Q: How can a small protein grip a surface that mixes greasy side chains with charges and exposed backbone, where polar groups need new partners as they shed water? The target is a Sphingomonadales acyltransferase, and the binder has 66 residues.

Target: MTILAPLRKPWRFFGNFLRKLVATLAVPSLALGRGTQIAQHVVLRISDGGSLVLGNETQIDRQCCLIAKYGRLGIGRGGFVGQGSVIVARESITIGDDVLIGEYVTIRDQDHRFGGPEATARNGFETAPIVIGNNVWIGAKATITKGVTIGDNSVIGANSVVTRDIPANVVAAGVPARIVKHMESSAT

Starting binder: MKKIKVYKENGKYYAEYEGKRYRAVPPIDFFPSIRELFKYAGSSYLPLYDEEEGRNRFFRREDVIE

Predicted starting complex, target first:
């Protein structure tokens, strides 16, 4: 019987392409589009029937944690997930094209659940889908909570907590986030 | 470190950097200045679209000037 030592050194010499190829072949429910870039110390975790899809040219900065447990996590093309951000899908998180997610953002489609009429085993998590449109900019250190829809072209201010739907073409900020500016059409 | 100069032309933001032209995409173009955009977003990065390669390039905030 031949026992091979771990091959840790080759992984440090291989670029983004080879890391993506190995991950895709090893995890069938993971789909990485062409030109995606996954920085160092990124955790991509899929478990319990979840799936994770990154569109073409999407970039995941260092120290991000993208988790799809039970649920689906999808990011469209041309996206950016800033350093240290955490995205956890337990039901469904759909993020559109050209979305900029700042550093240390938290996006979770679940909430801690206590109480209710059922036995403890059924009091796990309460989930609701998150939908983030196209060309959205989520400012640094923002938190997106379950069930939120953010419309296209909107900006979420830094350090904001989004607990309600945000329409398209606005700036929303604060804890909880409120509309602070409507973006002007460039018609004239 | 080399700075990237961002300018507005015909209602859209552009930049020239290392022989390439970049452009902003919504929502960036809706702001009267990049400084005002950063005021709200607080990000350490500015995304600018590389039309030749068909993808965004991300520039550090401190490297961006107007």

A: It has to match both shape and chemistry. Every structure and binding outcome here is computed, with no assay behind it.

Q: Binder P26 grazes target N135 and N153, and F38 grazes W137. Y40 lies against target V171 and shares a backbone hydrogen bond with A158. Could P26L, F38L and Y40F tighten the hold?

A: No, the predicted hold stays similar, so the starting design remains the current lead. Both leucines meet target W137, and F40 adds V155, G157 and A173. However, the binder shifts and its I28 and F31 lose contacts, perhaps cancelling any benefit.

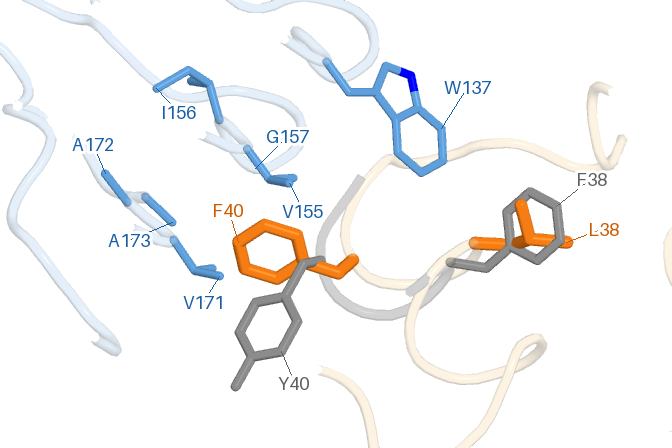
Y40F and F38L near target W137, V155 and V171, with old side chains gray, new ones orange and target residues blue. These views use one predicted model apiece and draw its polar contacts as dashes; a bond that most other predictions lack is treated as absent in the text.

Q: Judge V25K with Y40F, where V25 has no stable partner and Y40 touches target V171 and A158. Does binding drop?

A: No, predicted binding climbs sharply, making this the current lead. K25 forms a salt bridge with target D98, despite the positive R77 nearby. F40 keeps the backbone bond and covers target V155, G157, V171 and A173, a nonpolar patch that plausibly suits a ring without a hydroxyl. Neither mutation can take sole credit.

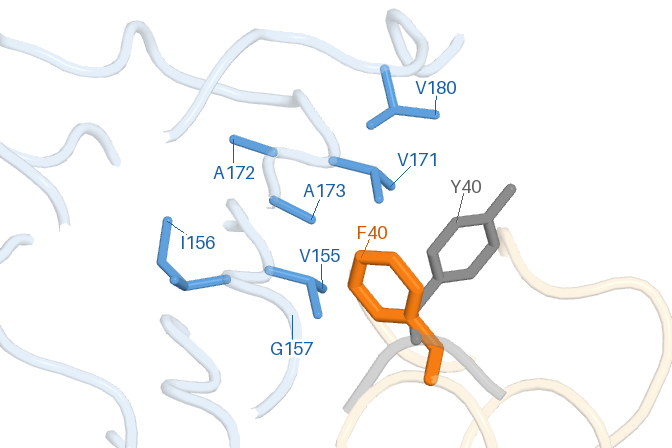
Y40F beside target V155, G157, V171 and A173.

Q: Binder L37 rests on target W137, and F58 on Q59, F80 and L100. Gain, loss or no change from L37W with F58M?

A: A predicted loss. W37 still meets target W137, but binder I28 and L46 lose it, and M58 retains only target F80. Crowding by the tryptophan or removal of the flat ring could be responsible.

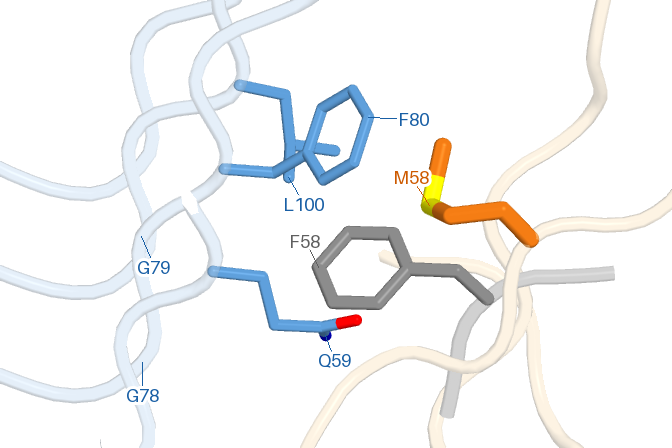
F58M beside target Q59, F80 and L100.

Q: Suppose S43T is introduced in a binder loop, where serine touches target W137. What happens?

A: Probably little change, so it is not kept. T43 hydrogen-bonds to target W137 and reaches L100 and G139, but these extra contacts bring no clear predicted benefit.

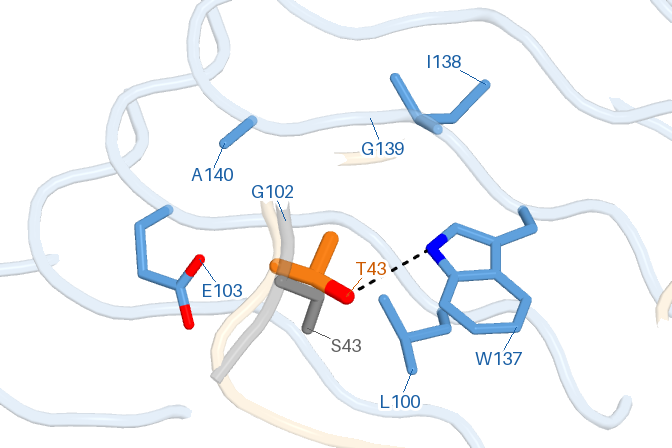
S43T beside target L100, W137 and G139.

Q: I only have budget for improvements. Binder G42 skims target E103, A140 and A158, while F58 sits on Q59, F80 and L100. Does G42A with F58Y qualify?

A: It doesn't; predicted binding goes down. A42 gains nothing. Y58 hydrogen-bonds to the target's G78 backbone, while binder N56 loses its bond to D98. The loop may need glycine's flexibility, though the contacts don't settle it.

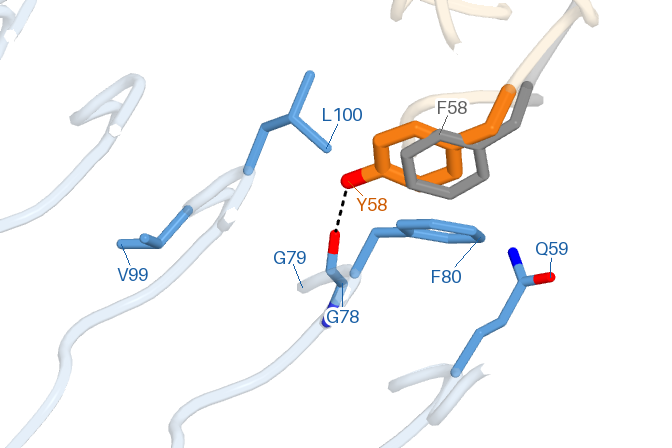
F58Y beside target G78, F80 and L100.

Q: Binder R55 forms a salt bridge with target E57, and N56 hydrogen-bonds to G78 and D98. Does binding rise after R55N with N56Y?

A: No, it is predicted to fall. N55 hardly reaches E57, and Y56 merely leans on D98. Losing those polar pairings is the likely cost.

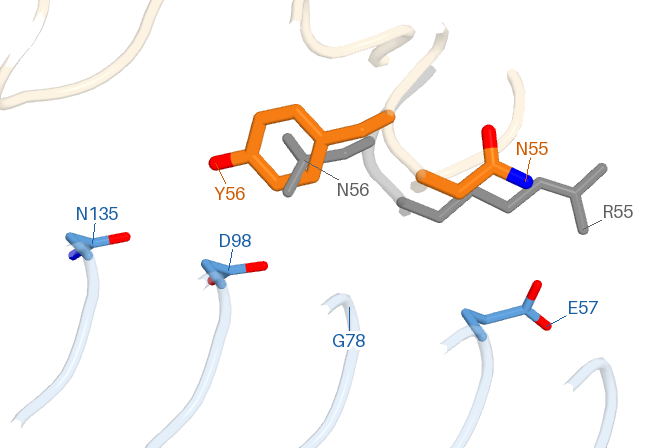
R55N and N56Y near target E57, G78 and D98.

Q: Binder F31 and F40 share target V155 and V171, and N56 bonds to G78 and D98. Could F31W, F40Y and N56Q tighten the hold?

A: No, the modelled hold is far looser. W31 has no lasting contact, Y40 loses target V155, and Q56 bonds to the backbone of D98 instead of G78. Poorer coverage of the valines may matter, but the effects are entangled.

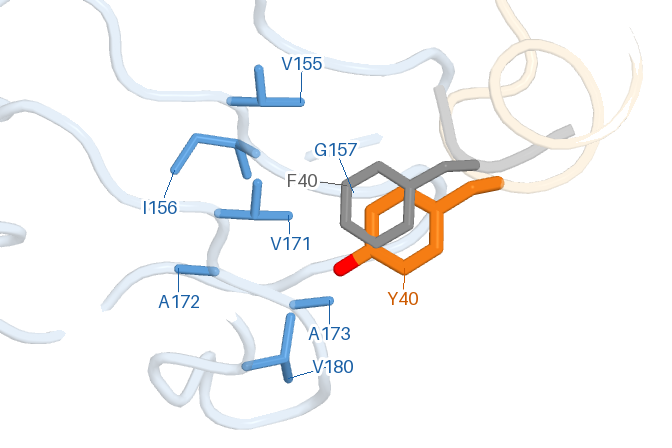
F40Y beside target V155, V171 and A173.

Q: In the binder's helix, A41 touches target W137 and bonds backbone to backbone with A140. Judge A41T: does binding drop?

A: No, predicted binding holds steady, and the current lead stands. T41 keeps both interactions, as seems reasonable when the hydrogen bond needs no particular side chain.

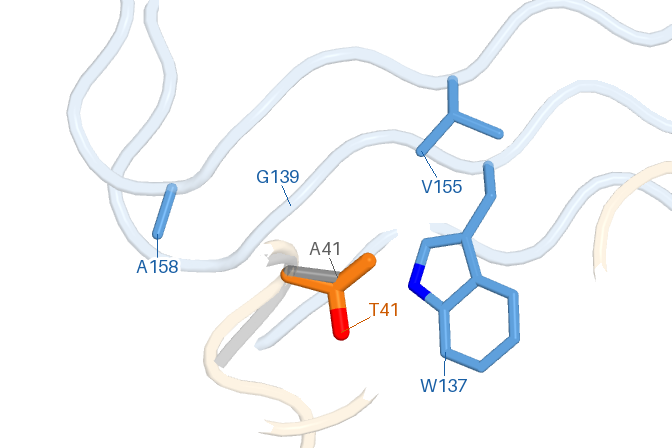
A41T beside target W137 and G139.

Q: Binder L46 lies against target W137. Gain, loss or no change from L46K?

A: A large predicted loss, with no reliable placement of the binder. Leucine probably helps enclose the tryptophan ring, where lysine's charge would be costly to bury.

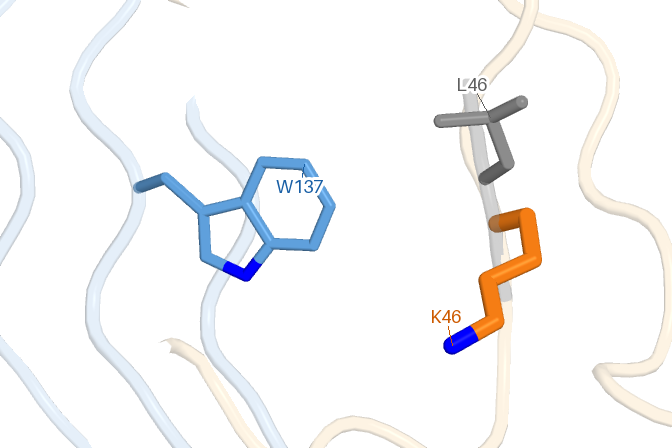
L46K beside target W137.

Q: Binder A41 meets target W137 and A140, S44 hydrogen-bonds to E103, and F58 touches Q59, F80 and L100. Suppose A41T, S44N and F58Y come together. What happens?

A: Binding likely improves, and all three enter the current lead. T41 keeps alanine's contacts, N44 rests against target E103, and Y58 bonds to the G78 backbone while covering G79, F80 and L100. Since A41T alone is neutral and F58Y loses alongside G42A, the source of the gain is unclear.

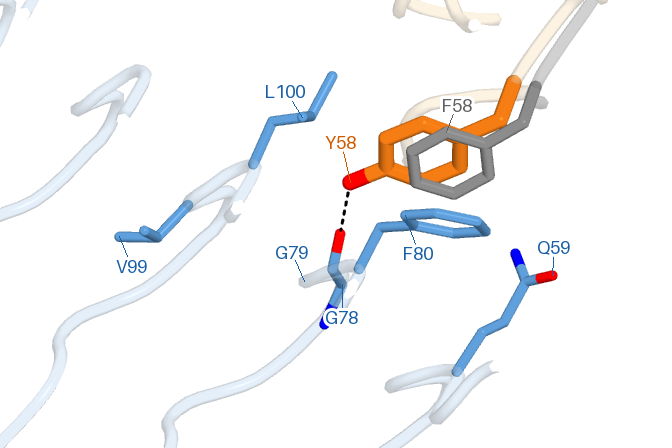
F58Y beside target G78, G79, F80 and L100.

Q: Binder F30 touches target V171, K181 and M183, S43 meets W137, and Y45 meets F80. Does a design with F30Y, S43D and Y45Q earn a place in my budget?

A: It doesn't; computed binding goes down. All three keep those partners, and D43 hydrogen-bonds to target W137 and A140. Partly burying its charge may cost more than those bonds repay, though the other mutations could contribute.

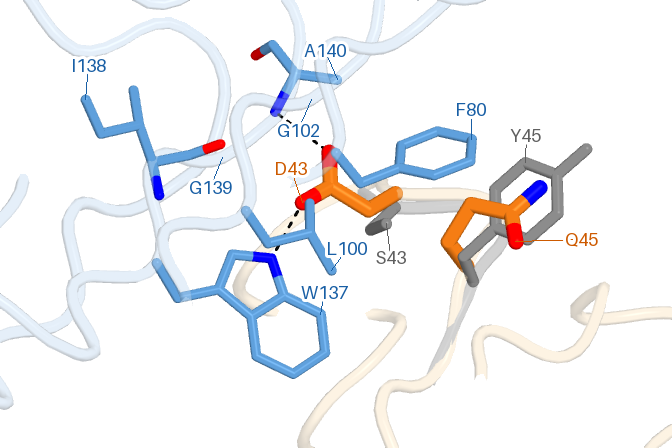
S43D and Y45Q near target F80, W137 and A140.

Q: Binder N56 now only brushes target G78 and D98. Determine whether binding rises after N56Y alone.

A: No, predicted binding falls steeply. Y56 lies on target D98 and hydrogen-bonds to N135, but binder P27 loses N153 and L46 loses W137. The bulky ring may nudge the binder out of position.

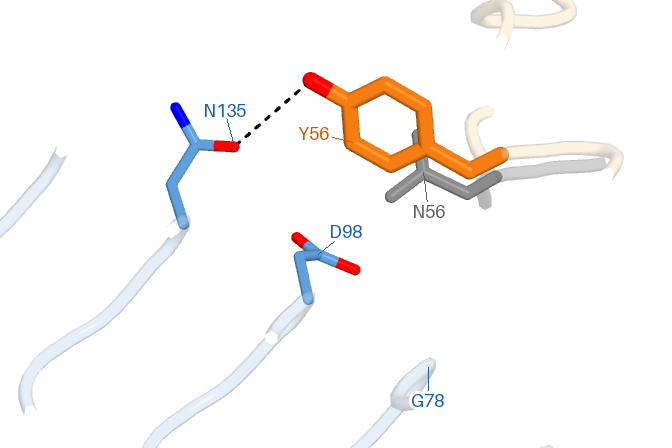
N56Y beside target G78, D98 and N135.

Q: Binder Y45, on a strand, rests against target F80. Could Y45R give a tighter hold?

A: Yes, a tighter predicted hold, and this becomes the current lead. R45 still touches F80 and adds a salt bridge to target D61. Arginine seems to serve both neighbors, offering a long stem for packing and a positive tip for the acid.

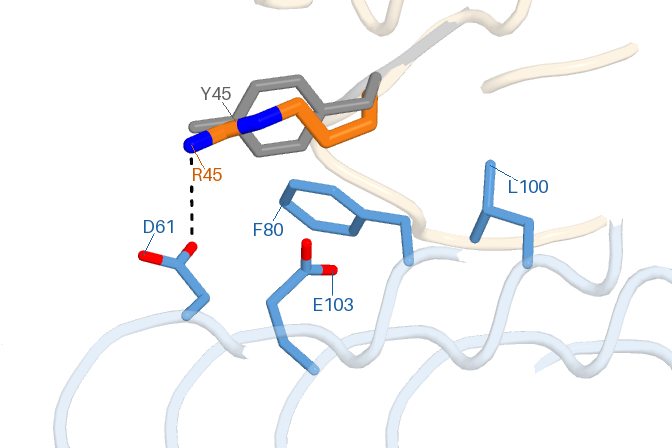
Y45R beside target D61 and F80.

Q: Binder K25 pairs with target D98, and F40 covers the patch around V155 and V171. Judge K25A with F40D: does binding drop?

A: Yes, it drops heavily in the prediction, and no dependable bound arrangement emerges. Removing a salt bridge and offering an acid to a nonpolar patch could each hurt.

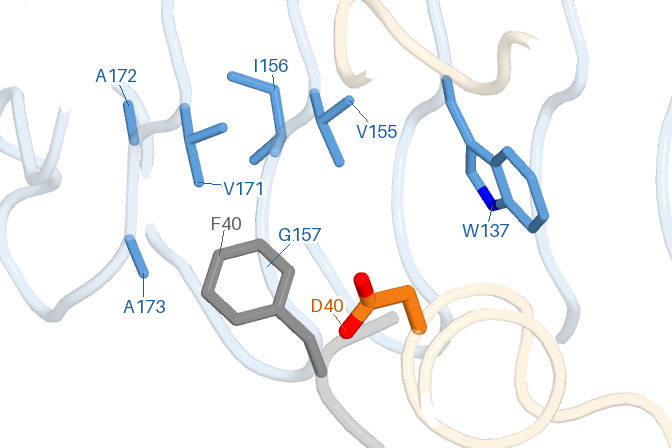
F40D, overlaid on the earlier design's pose, near target V155, V171 and A173.

Q: With binder F40 on that same patch and R55 paired with target E57, is F40W plus R55S a gain, a loss or no change?

A: A predicted loss. W40 reaches target V180 but leaves V155 and G157, and S55 finds no steady partner. Either could explain it.

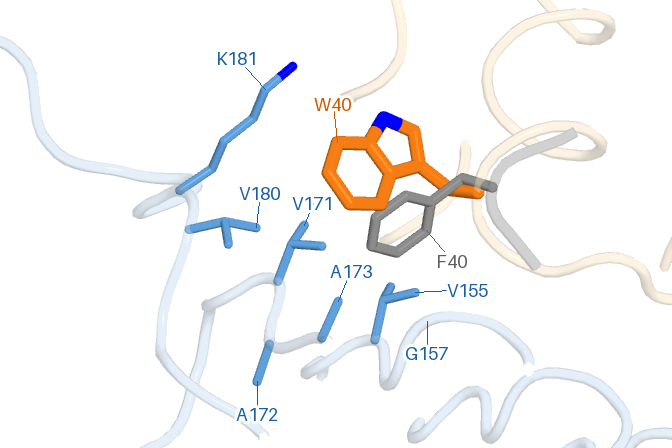
F40W beside target V155, V171 and V180.

Q: Suppose only F40W is introduced, replacing the ring over target V155, G157, V171 and A173. What happens?

A: Binding probably weakens, even with R55 intact. W40 again trades V155 and G157 for V180, and binder S43 loses its hydrogen bond to target W137. The larger ring apparently fits less well.

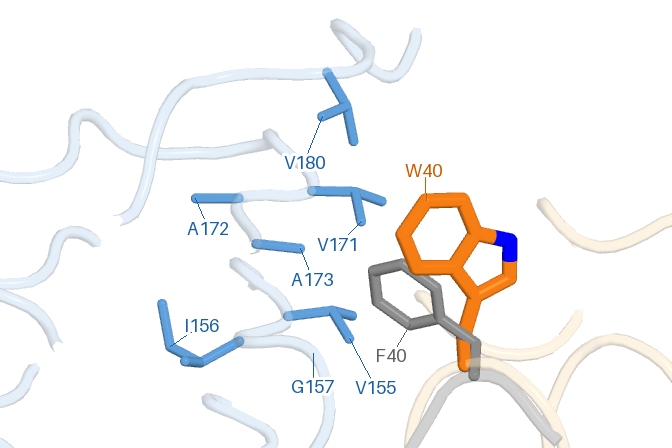
F40W beside target G157, A173 and V180.

Q: Binder N44 contacts target E103, and R45 engages D61 and F80. Does N44K with R45A qualify as an improvement?

A: It doesn't; expected binding goes down. K44 keeps the E103 contacts without forming a salt bridge, and A45 touches F80 but loses D61. That missing charge pair is the likeliest cause.

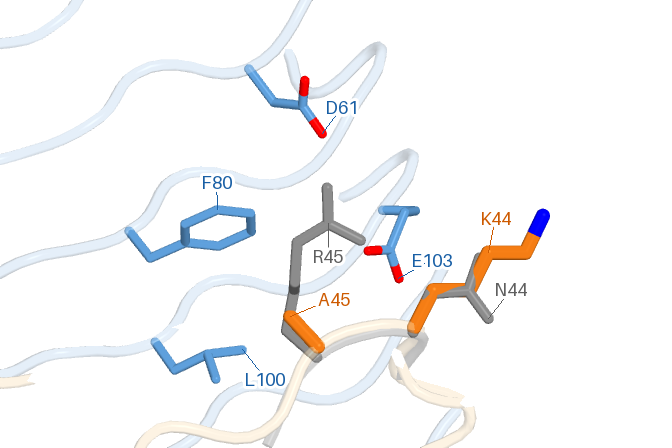
N44K and R45A near target D61, F80 and E103.

Q: Which design is best overall?

A: The one carrying V25K, Y40F, A41T, S44N, Y45R and F58Y. It is predicted to bind far better than the start, with a confidently modelled interface.

Final binder: MKKIKVYKENGKYYAEYEGKRYRAKPPIDFFPSIRELFKFTGSNRLPLYDEEEGRNRYFRREDVIE

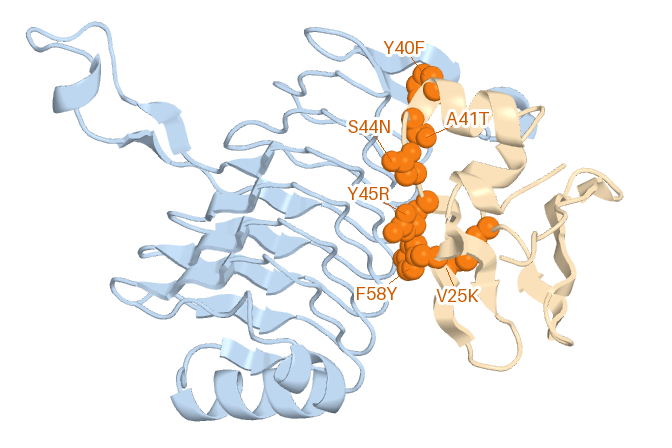
The final complex, with the target pale blue, the binder pale orange and side chains that differ from the start as orange spheres.

Q: What does this target want from a binder?

A: The predictions favor a nonpolar core edged with matching charges. Binder I28, L37, L46 and P47 gather around target W137, while F30, F31 and F40 cover the patch around V171, with phenylalanine the best apparent fit at 40. An aromatic ring at binder position 58 spans target F80 and L100. Around these, binder K25, R45 and R55 pair with target D98, D61 and E57, though only R45's benefit is isolated.

They disfavor lysine at binder position 46, tryptophan at 40 and tyrosine at 56. Combined mutations also caution against acids at 40 or 43 and against removing the salt bridges. A new contact is no guarantee of a predicted gain, especially when existing packing is lost along the way.